# Reading a Kinase Surface: A Guided Tour of One Binder

How does a small protein hold a surface that is greasy in one place and charged in the next? This site poses that problem. Aromatic and aliphatic side chains, which favor nonpolar partners, lie close to acids and bases, which favor opposite charges or hydrogen bonds. A binder has to match each patch with the right kind of side chain.

The target is adenosylcobinamide kinase from Cyanophyceae, an enzyme of cobalamin (vitamin B12) synthesis; the chain shown may be one domain of it. The binder is a minibinder of 66 residues. Both the structures and the effects described here are computed by a structure prediction model, not measured, and real binding may differ.

Target sequence: MSAVSTSTLGSDRAIILVTGPASSGKSEFAEAIAHQSPYSVTYVATAQTNPEDAEWQAKIAAHQARRPATWQTTHIPLALGEFMATTRANHCYLIDALGTWVANDLESLDEDWSTRVELFVNALNDCPGQIIIVAEEVGWGLVPPYPLGRLFRDRLGRLTQQVSGVATQVYLVTGGYALPLHKLGIPVG

Starting binder sequence: GLPPRPILIPARKEDVRSHADAFAVARAYLRDHDTGYRPEDLDEVFIVAELGDYFTLALMLAPPRQ

In silico complex, binder last:
Amino acid sequence: MSAVSTSTLGSDRAIILVTGPASSGKSEFAEAIAHQSPYSVTYVATAQTNPEDAEWQAKIAAHQARRPATWQTTHIPLALGEFMATTRANHCYLIDALGTWVANDLESLDEDWSTRVELFVNALNDCPGQIIIVAEEVGWGLVPPYPLGRLFRDRLGRLTQQVSGVATQVYLVTGGYALPLHKLGIPVG
Amino acid sequence: GLPPRPILIPARKEDVRSHADAFAVARAYLRDHDTGYRPEDLDEVFIVAELGDYFTLALMLAPPRQ
Repeated sequence: MSAVSTSTLGSDRAIILVTGPASSGKSEFAEAIAHQSPYSVTYVATAQTNPEDAEWQAKIAAHQARRPATWQTTHIPLALGEFMATTRANHCYLIDALGTWVANDLESLDEDWSTRVELFVNALNDCPGQIIIVAEEVGWGLVPPYPLGRLFRDRLGRLTQQVSGVATQVYLVTGGYALPLHKLGIPVG
Repeated sequence: GLPPRPILIPARKEDVRSHADAFAVARAYLRDHDTGYRPEDLDEVFIVAELGDYFTLALMLAPPRQ
């Protein structure tokens, strides 16, 4: 915790992308950043759940029990761009996660999806507060053999690049380290 | 029709220690729940989120046979 607590939220406005593979520690890193905010935190859940599914209800309850009592939770499975346009200064938002958001709208045609992404990225770029976004890295594995898996992989990868383009900080969490790509890398876009 | 929406399921991390485990968990879910899909319809599984002791798995479904 102490290494994560150093000054990542050094500004009243921040757009922080945290990416990495499963079990990398990326969610813990993102949560630790949110915990360091001096402002109220809203956890923005993008998973579309089934309220009649006992396993989903158990996961939701376990998550609520683990969050600080002071964090608010909102569920935004599809209208993330519209939500971002309503965000406020002096507030922190933890968006968990882009992968689930992409999956929720994978049925949209490419043109409609592109419009939804543009709305989100433009709204994100204009946000006045602290925004922390978690995105699972899924592109380093084998290419999926069927079109839906390929579409998911490609859409999430492109979205992650577009978010990186407006982010003030980008971290790749792997091997027990958070690598600040915005300091180490050369932007490719 | 529209392409199928991935099915999102929660899974305990202790039950998913490999890609093979992820497929097994996903196939069991399709067998045990009335989703309209069979275990053999599963194309791929992605871990798309994680929190505490849980992963969220996205189940990518192959086009229906016939």

In the starting model, the binder's leading loop and first strand run past the target's Glu107, Leu106, Trp56 and Lys59. Its second strand carries Phe46 against the target's Val138, Pro144, Gly149 and Phe152, and Glu50 forms a salt bridge with the target's Lys26. Its third strand brings Met60 to the target's Leu106, Leu148 and Phe152. Each design below is compared with the running best, which at first is this starting binder.

## The leading loop, the second strand and Lys13

Q: The first design carries alanine in place of Pro3, in the binder's leading loop. What does a smaller nonpolar side chain do here?

A: The mutation is predicted to be tolerated, with affinity about level, and the running best stays as it is. Pro3 rests against the target's Glu107, while Ala3 only grazes Glu107 and Leu148. Elsewhere, binder Tyr29 loses its hydrogen bond to the target's Asp53 and binder Phe55 gains contact with Ala22. Perhaps Pro3 contributes little, though these shifts blur the picture.

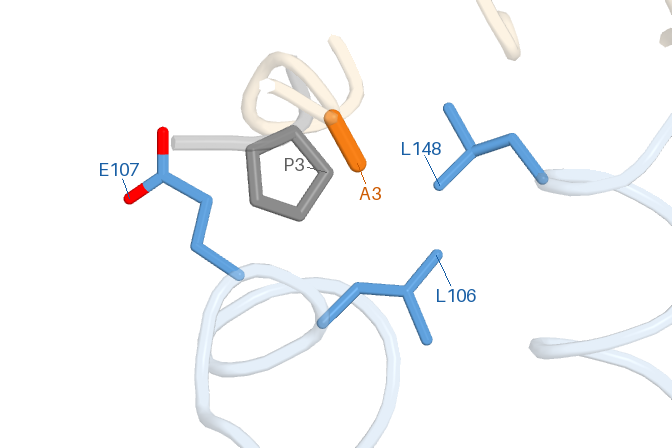
Close-up of alanine (orange) in place of the binder's Pro3 (gray), with the target's Leu106, Glu107 and Leu148 in blue. These views use one predicted model apiece and draw its polar contacts as dashes; only those that persist from model to model count as bonds in the text.

Q: Next comes methionine in place of Ile47, on the second strand. Both side chains are nonpolar, but methionine is longer and more flexible. Does that matter?

A: This design is expected to hurt binding, so Ile47 stays. Ile47 sits against the target's Ala22. The model finds no dependable placement for Met47, so there are no new contacts to read. The longer side chain may simply fit less well beside so small a neighbor.

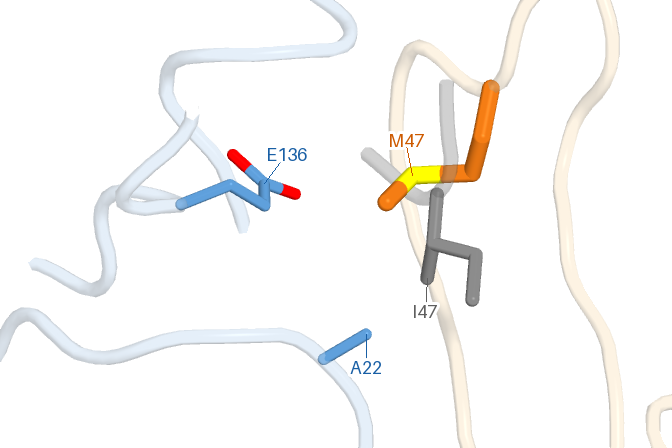
Close-up of methionine in place of the binder's Ile47, with the target's Ala22 and Glu136.

Q: Arginine in place of Lys13, in a loop, keeps the positive charge. Does a different basic side chain change anything?

A: Predicted affinity is essentially unchanged, and the mutation is not carried forward. Lys13 has no steady partner on the target. Arg13 gains a hydrogen bond to the target's Ser23, and binder Tyr54 picks up contact with Ala58. A polar contact at the edge may add little if water can satisfy the same groups.

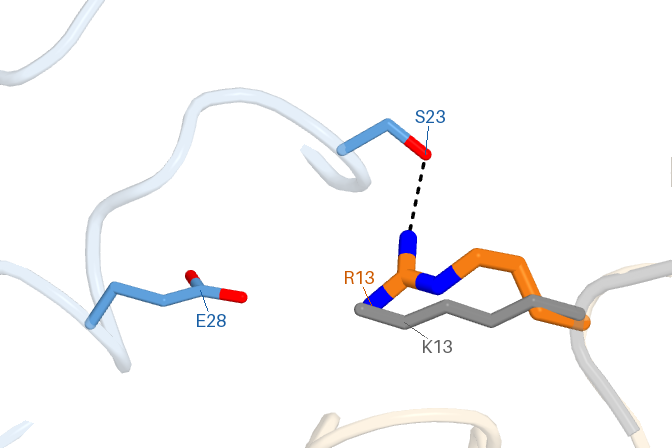
Close-up of arginine in place of the binder's Lys13, with the target's Ser23 and Glu28.

## Around Tyr146, the leading loop and Phe152

Q: Glutamate in place of Asp43, on the second strand, keeps the negative charge and lengthens the side chain. What follows?

A: The mutation is predicted to improve binding, and this design becomes the running best. Asp43 and Glu43 both rest against the target's Tyr146, so the local contact list does not explain the gain. Elsewhere, binder Arg5 gains a hydrogen bond to the target's Gln48, and binder Phe55 reaches Ala22. The longer side chain may cover Tyr146 better, but that is only an inference.

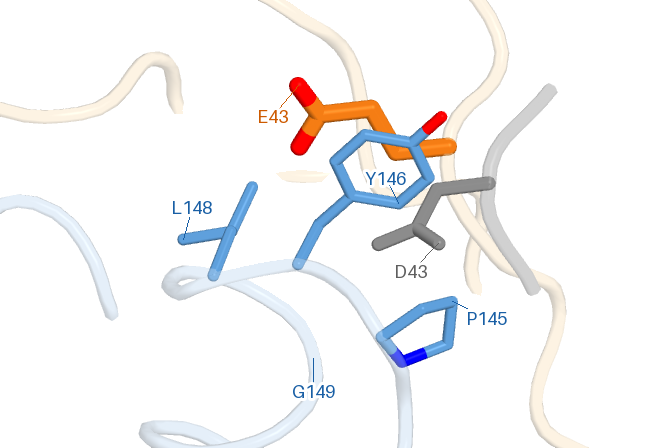
Close-up of glutamate in place of the binder's Asp43, with the target's Pro145, Tyr146, Leu148 and Gly149.

Q: Phenylalanine in place of Leu2, near the start of the leading loop, offers a larger nonpolar surface. Is it useful?

A: The calculation sees no real difference, so Leu2 remains. Leu2 touches the target's Leu109; Phe2 touches Leu109 and Glu107 as well. Meanwhile Arg5 loses its hydrogen bond to Gln48. The added contact and the lost one may roughly offset each other.

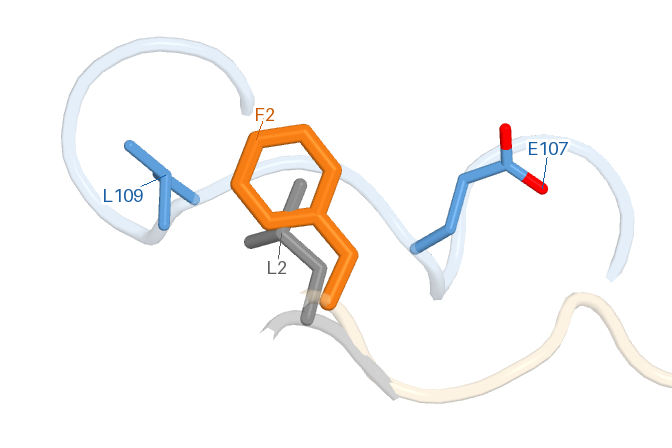
Close-up of phenylalanine in place of the binder's Leu2, with the target's Glu107 and Leu109.

Q: Tyrosine in place of Met60, on the third strand, swaps a flexible side chain for a ring with a hydroxyl. Can the site take it?

A: It is predicted to be strongly damaging, and Met60 is kept. Met60 lies against the target's Leu106, Leu148 and Phe152, a markedly nonpolar group. Tyr60 has no reliable position in the model. A rigid ring probably cannot settle where the flexible methionine does.

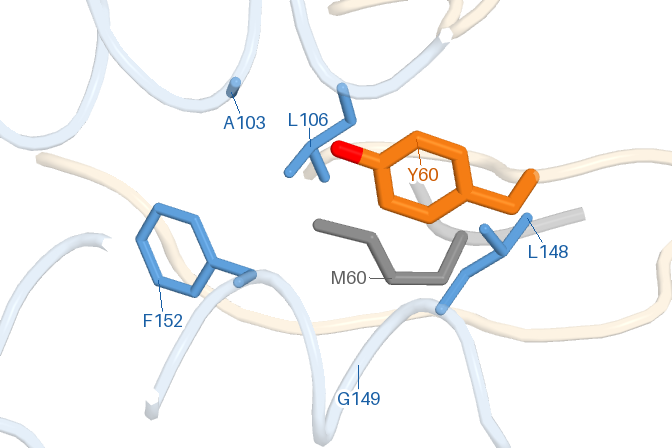
Close-up of tyrosine in place of the binder's Met60, with the target's Ala103, Leu106, Leu148, Gly149 and Phe152.

Q: Back at position 43, tyrosine now replaces Glu43. Would an aromatic side chain suit a neighbor that is itself aromatic?

A: The calculation disfavors it, and Glu43 stays in the running best. Glu43 keeps its contact with the target's Tyr146, whereas Tyr43 is not placed with confidence. Here the acids do better than the aromatic ring, perhaps because the bulkier ring is harder to accommodate.

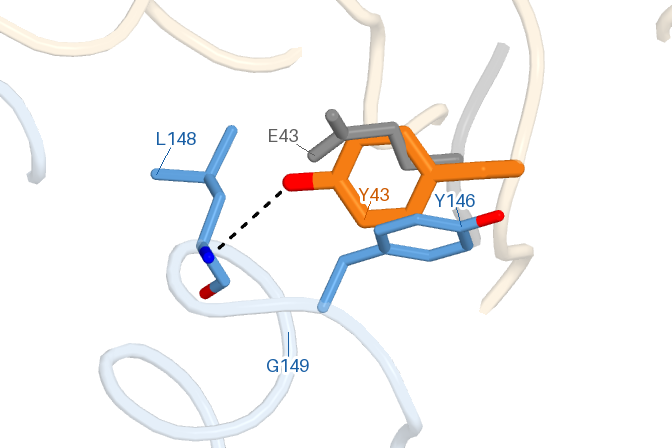
Close-up of tyrosine in place of the binder's Glu43, with the target's Tyr146, Leu148 and Gly149.

## The third strand and the greasy patch

Q: Phenylalanine in place of Tyr54, on the third strand, removes one hydroxyl and keeps the ring. Is the hydroxyl needed?

A: Apparently not: predicted affinity is about the same, and Tyr54 is retained. Tyr54 touches the target's Glu55, Ala58 and Lys59, but Phe54 keeps only Lys59. Binder Thr56 also loses its contact with Trp56. Those losses do not register in the outcome, which suggests that the ring near Lys59 is enough.

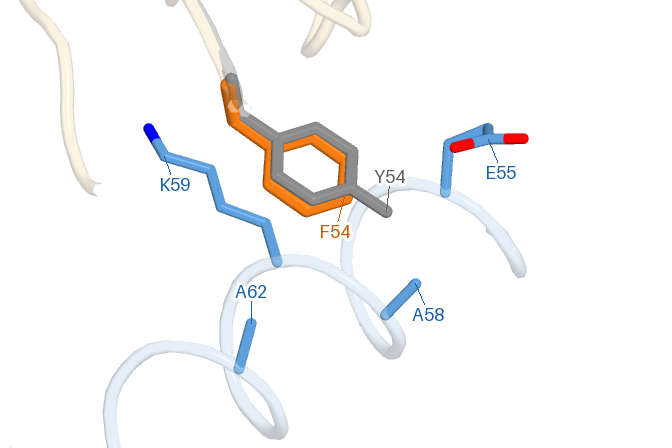
Close-up of phenylalanine in place of the binder's Tyr54, with the target's Glu55, Ala58, Lys59 and Ala62.

Q: Serine in place of Phe46, on the second strand, trades a large aromatic side chain for a small polar one. How does the interface respond?

A: Binding is predicted to be severely impaired, so the mutation is dropped. Phe46 spans the target's Val138, Pro144, Gly149 and Phe152. Ser46 has no trustworthy placement, and it is too small and polar to replace that nonpolar surface. The loss of hydrophobic contact is the likely cause.

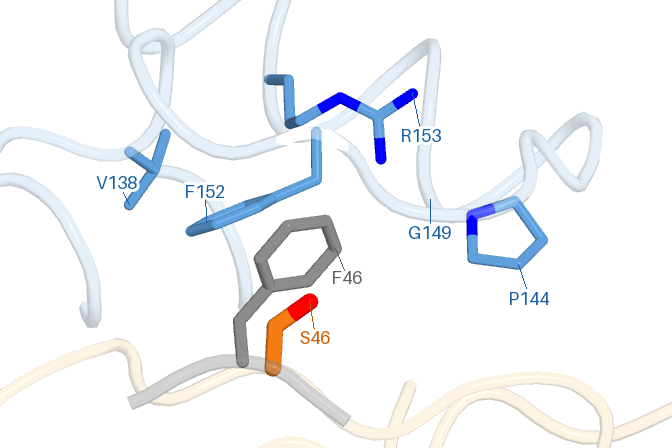
Close-up of serine in place of the binder's Phe46, with the target's Val138, Pro144, Gly149, Phe152 and Arg153.

Q: Position 60 returns with phenylalanine in place of Met60. Without a hydroxyl, does an aromatic ring do well there?

A: This too is expected to hurt, though less drastically than tyrosine, and Met60 stays. The methionine's contacts with Leu106, Leu148 and Phe152 on the target give way to a ring that the model cannot place firmly. Since both aromatic replacements fall short, the ring's size and stiffness are the probable problem, and a polar hydroxyl may add to it.

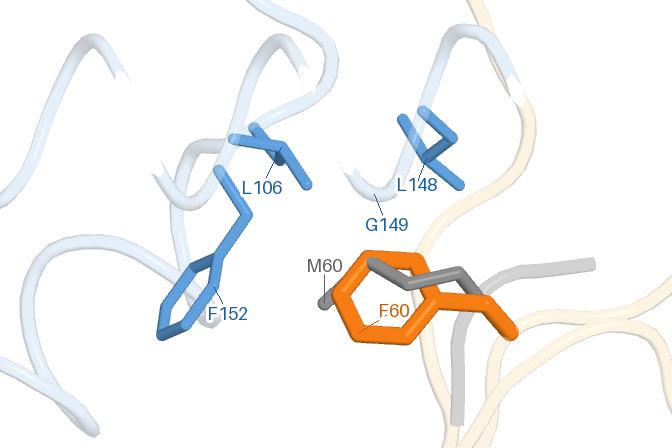
Close-up of phenylalanine in place of the binder's Met60, with the target's Leu106, Leu148, Gly149 and Phe152.

Q: Methionine in place of Ala58, also on the third strand, adds a good deal of nonpolar bulk. Does the site have a use for it?

A: Predicted affinity is lower, and the running best keeps Ala58. That alanine makes only slight contact with the target's Ala103. Met58 gets no settled pose, so its effect cannot be traced to particular contacts. Limited space for a larger side chain is one plausible reason.

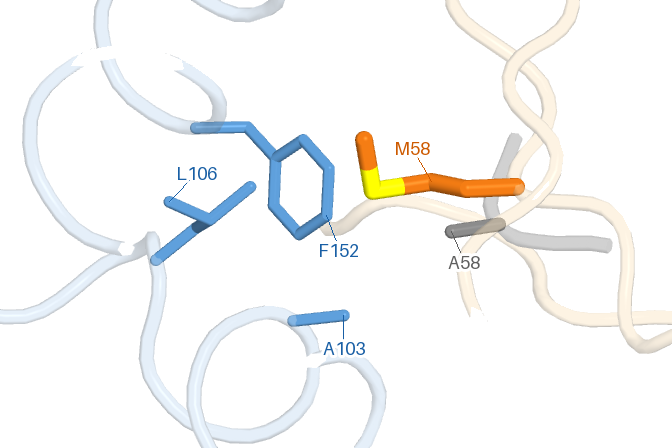
Close-up of methionine in place of the binder's Ala58, with the target's Ala103, Leu106 and Phe152.

## Glu107, Ala22 and Lys59

Q: Asparagine in place of Leu2 makes this loop position polar. Does it gain from the target's Glu107 nearby?

A: No change to speak of is predicted, and Leu2 is kept. Leu2 touches the target's Leu109, while Asn2 moves to Glu107, touching it and making a hydrogen bond to its backbone. One contact replaces another. With phenylalanine also neutral here, the position seems undemanding.

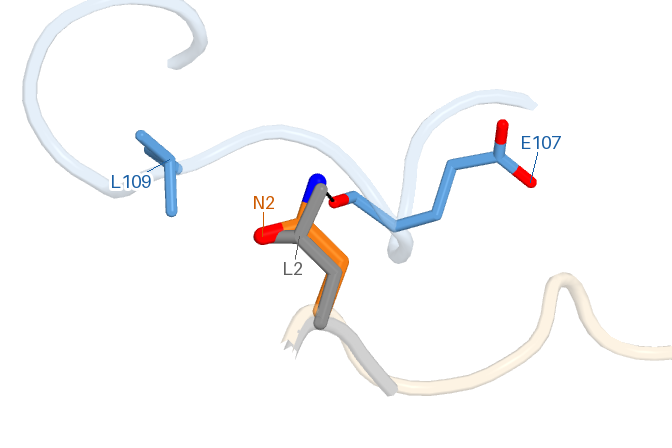
Close-up of asparagine in place of the binder's Leu2, with the target's Glu107 and Leu109.

Q: Histidine in place of Ile47 puts a polar ring on the second strand. How does it compare with the aliphatic side chain?

A: It is predicted to be unfavorable, and Ile47 remains. The isoleucine's contact with the target's Ala22 is replaced by a side chain with no confident location. Methionine also falls short at this position, so polarity alone cannot be the explanation; the compact, branched shape of isoleucine may matter.

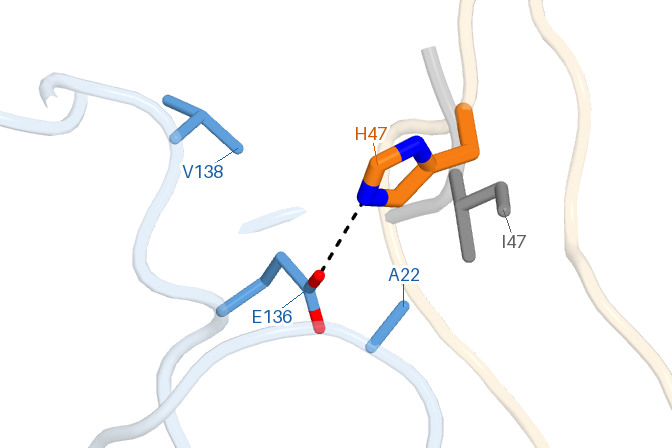
Close-up of histidine in place of the binder's Ile47, with the target's Ala22, Glu136 and Val138.

Q: Lysine in place of Pro10, on the first strand, introduces a long positive side chain. The target offers both an acid and a base nearby. Which way does it go?

A: The design is expected to bind less well, and Pro10 is retained. Pro10 rests against the target's Glu55, Trp56 and Lys59. Lys10 is not modelled in a definite position, so any attraction to Glu55 or repulsion from Lys59 goes unseen. What is plain is that a compact nonpolar side chain beside Trp56 is gone, which may account for the loss.

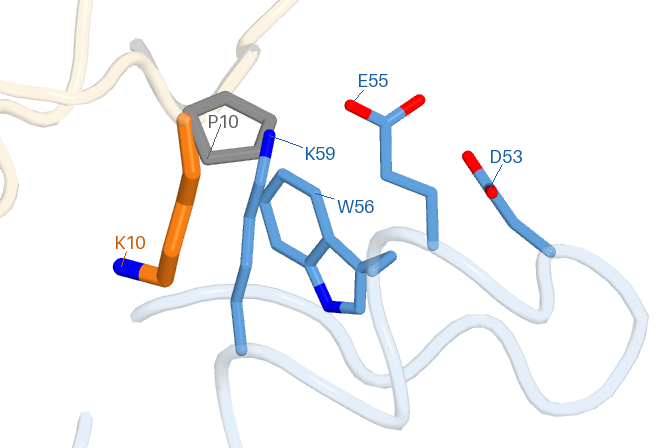
Close-up of lysine in place of the binder's Pro10, with the target's Asp53, Glu55, Trp56 and Lys59.

## His63, Leu106 and the rim

Q: Aspartate in place of Leu51, on the second strand, exchanges a greasy side chain for a negative charge. What does the target make of it?

A: The mutation is predicted to be highly advantageous, with a large gain, and this design becomes the running best. Leu51 merely rests against the target's His63. Asp51 keeps that contact, adds a hydrogen bond to His63 and forms a salt bridge with Arg66. It also sits near Glu31, a like charge that should work against it. Attraction to the basic Arg66 probably outweighs that cost.

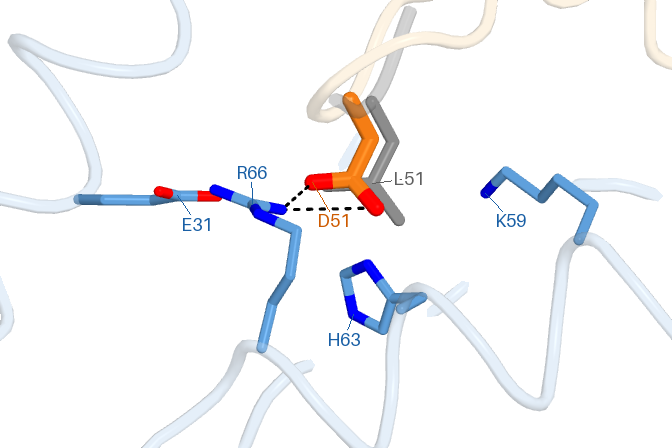
Close-up of aspartate in place of the binder's Leu51, with the target's Glu31, Lys59, His63 and Arg66.

Q: Valine in place of Pro6, on the first strand, stays small and nonpolar. Can so modest a swap matter?

A: By the calculation it is strongly favored, another large gain, and the running best now includes Val6. Val6 touches the same target residues as Pro6, Ala103 and Leu106. The changes are next door: Arg5 gains a backbone hydrogen bond to the target's Glu107 and contact with Leu148, but loses its bond to Gln48, while Pro3 loses Glu107 and Leu148. Valine may let the strand sit better, though the contacts alone do not prove it.

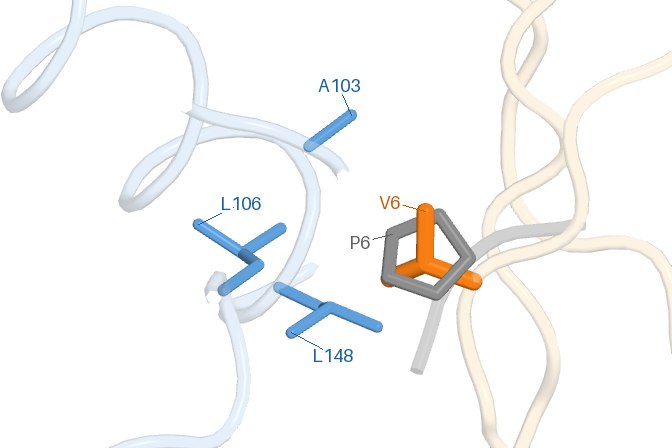
Close-up of valine in place of the binder's Pro6, with the target's Ala103, Leu106 and Leu148.

Q: Histidine in place of Tyr29, on the first helix, swaps one ring for a smaller, more polar one. Is the tyrosine essential?

A: It does not appear to be, since predicted affinity barely moves; Tyr29 is kept all the same. Tyr29 touches the target's Asp53 and hydrogen bonds to it, whereas His29 makes only slight contact. This hydrogen bond may contribute little overall.

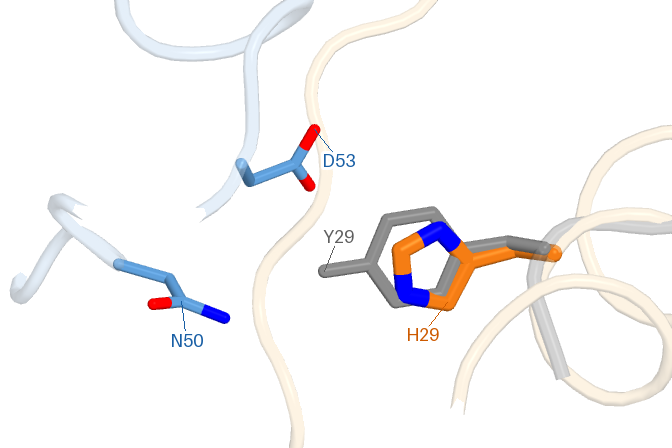
Close-up of histidine in place of the binder's Tyr29, with the target's Asn50 and Asp53.

Q: Phenylalanine in place of Ile9, on the first strand, enlarges a nonpolar side chain. Does the extra reach pay?

A: The mutation is predicted to be neutral, and Ile9 stays. Ile9 has only faint contact with the target's Trp56. Phe9 rests against Glu55 instead, while binder Thr56 loses its contact with Trp56. An aromatic ring beside an acid may offer little to make up for that.

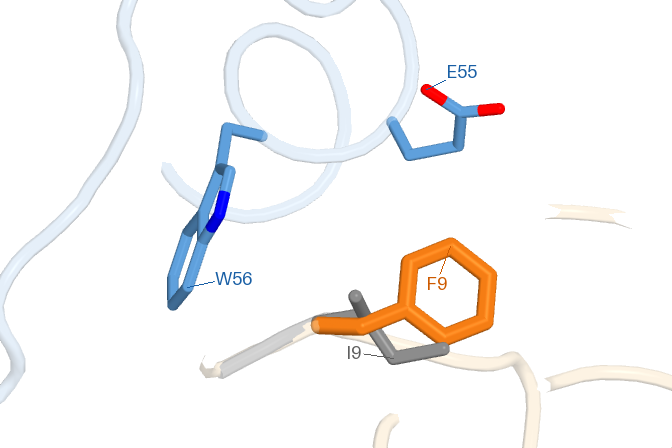
Close-up of phenylalanine in place of the binder's Ile9, with the target's Glu55 and Trp56.

## The finished interface

The overall best design carries three mutations: glutamate in place of Asp43, aspartate in place of Leu51 and valine in place of Pro6. Its predicted affinity is far higher than that of the starting binder, and its interface is modelled with confidence.

Final binder sequence: GLPPRVILIPARKEDVRSHADAFAVARAYLRDHDTGYRPEDLEEVFIVAEDGDYFTLALMLAPPRQ

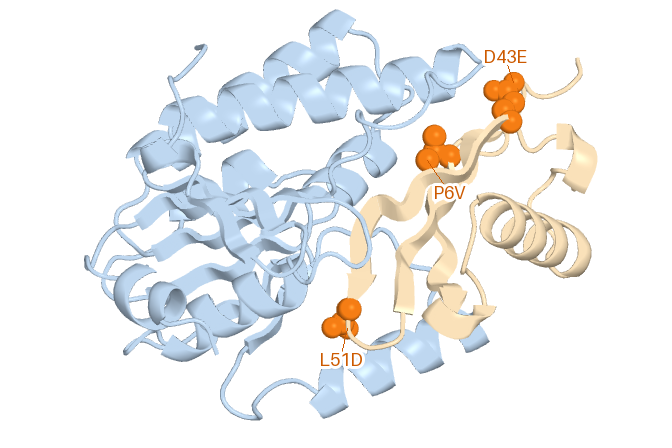
The whole final complex, with the target in pale blue, the binder in pale orange, and the side chains that differ from the start as orange spheres.

## What this target wants from a binder

The predictions favor a nonpolar core with well-placed charges around it. At position 46, keep a large aromatic side chain for the target's Val138, Pro144, Gly149 and Phe152; serine is strongly disfavored. At position 60, favor flexible methionine against Leu106, Leu148 and Phe152, and avoid the aromatic rings tried there.

Positions 47 and 10 favor the compact nonpolar side chains they already have, isoleucine by Ala22 and proline by Trp56. Position 58 favors small alanine over methionine. At position 6, valine is favored over proline beside Ala103 and Leu106, for reasons the contacts only partly show.

Charge pays where it has a partner. An acid at position 51 can meet His63 and Arg66, and this is the clearest chemical lesson here. Position 43 favors glutamate over both aspartate and tyrosine near Tyr146. Glu50, with its salt bridge to Lys26, looks worth keeping, although no design tests it.

Positions 2, 3, 9, 13, 29 and 54 tolerate the changes tried, so they are the places for other needs. Above all, avoid small polar side chains in the greasy core, added bulk where space seems short, and the assumption that one more contact always means tighter predicted binding.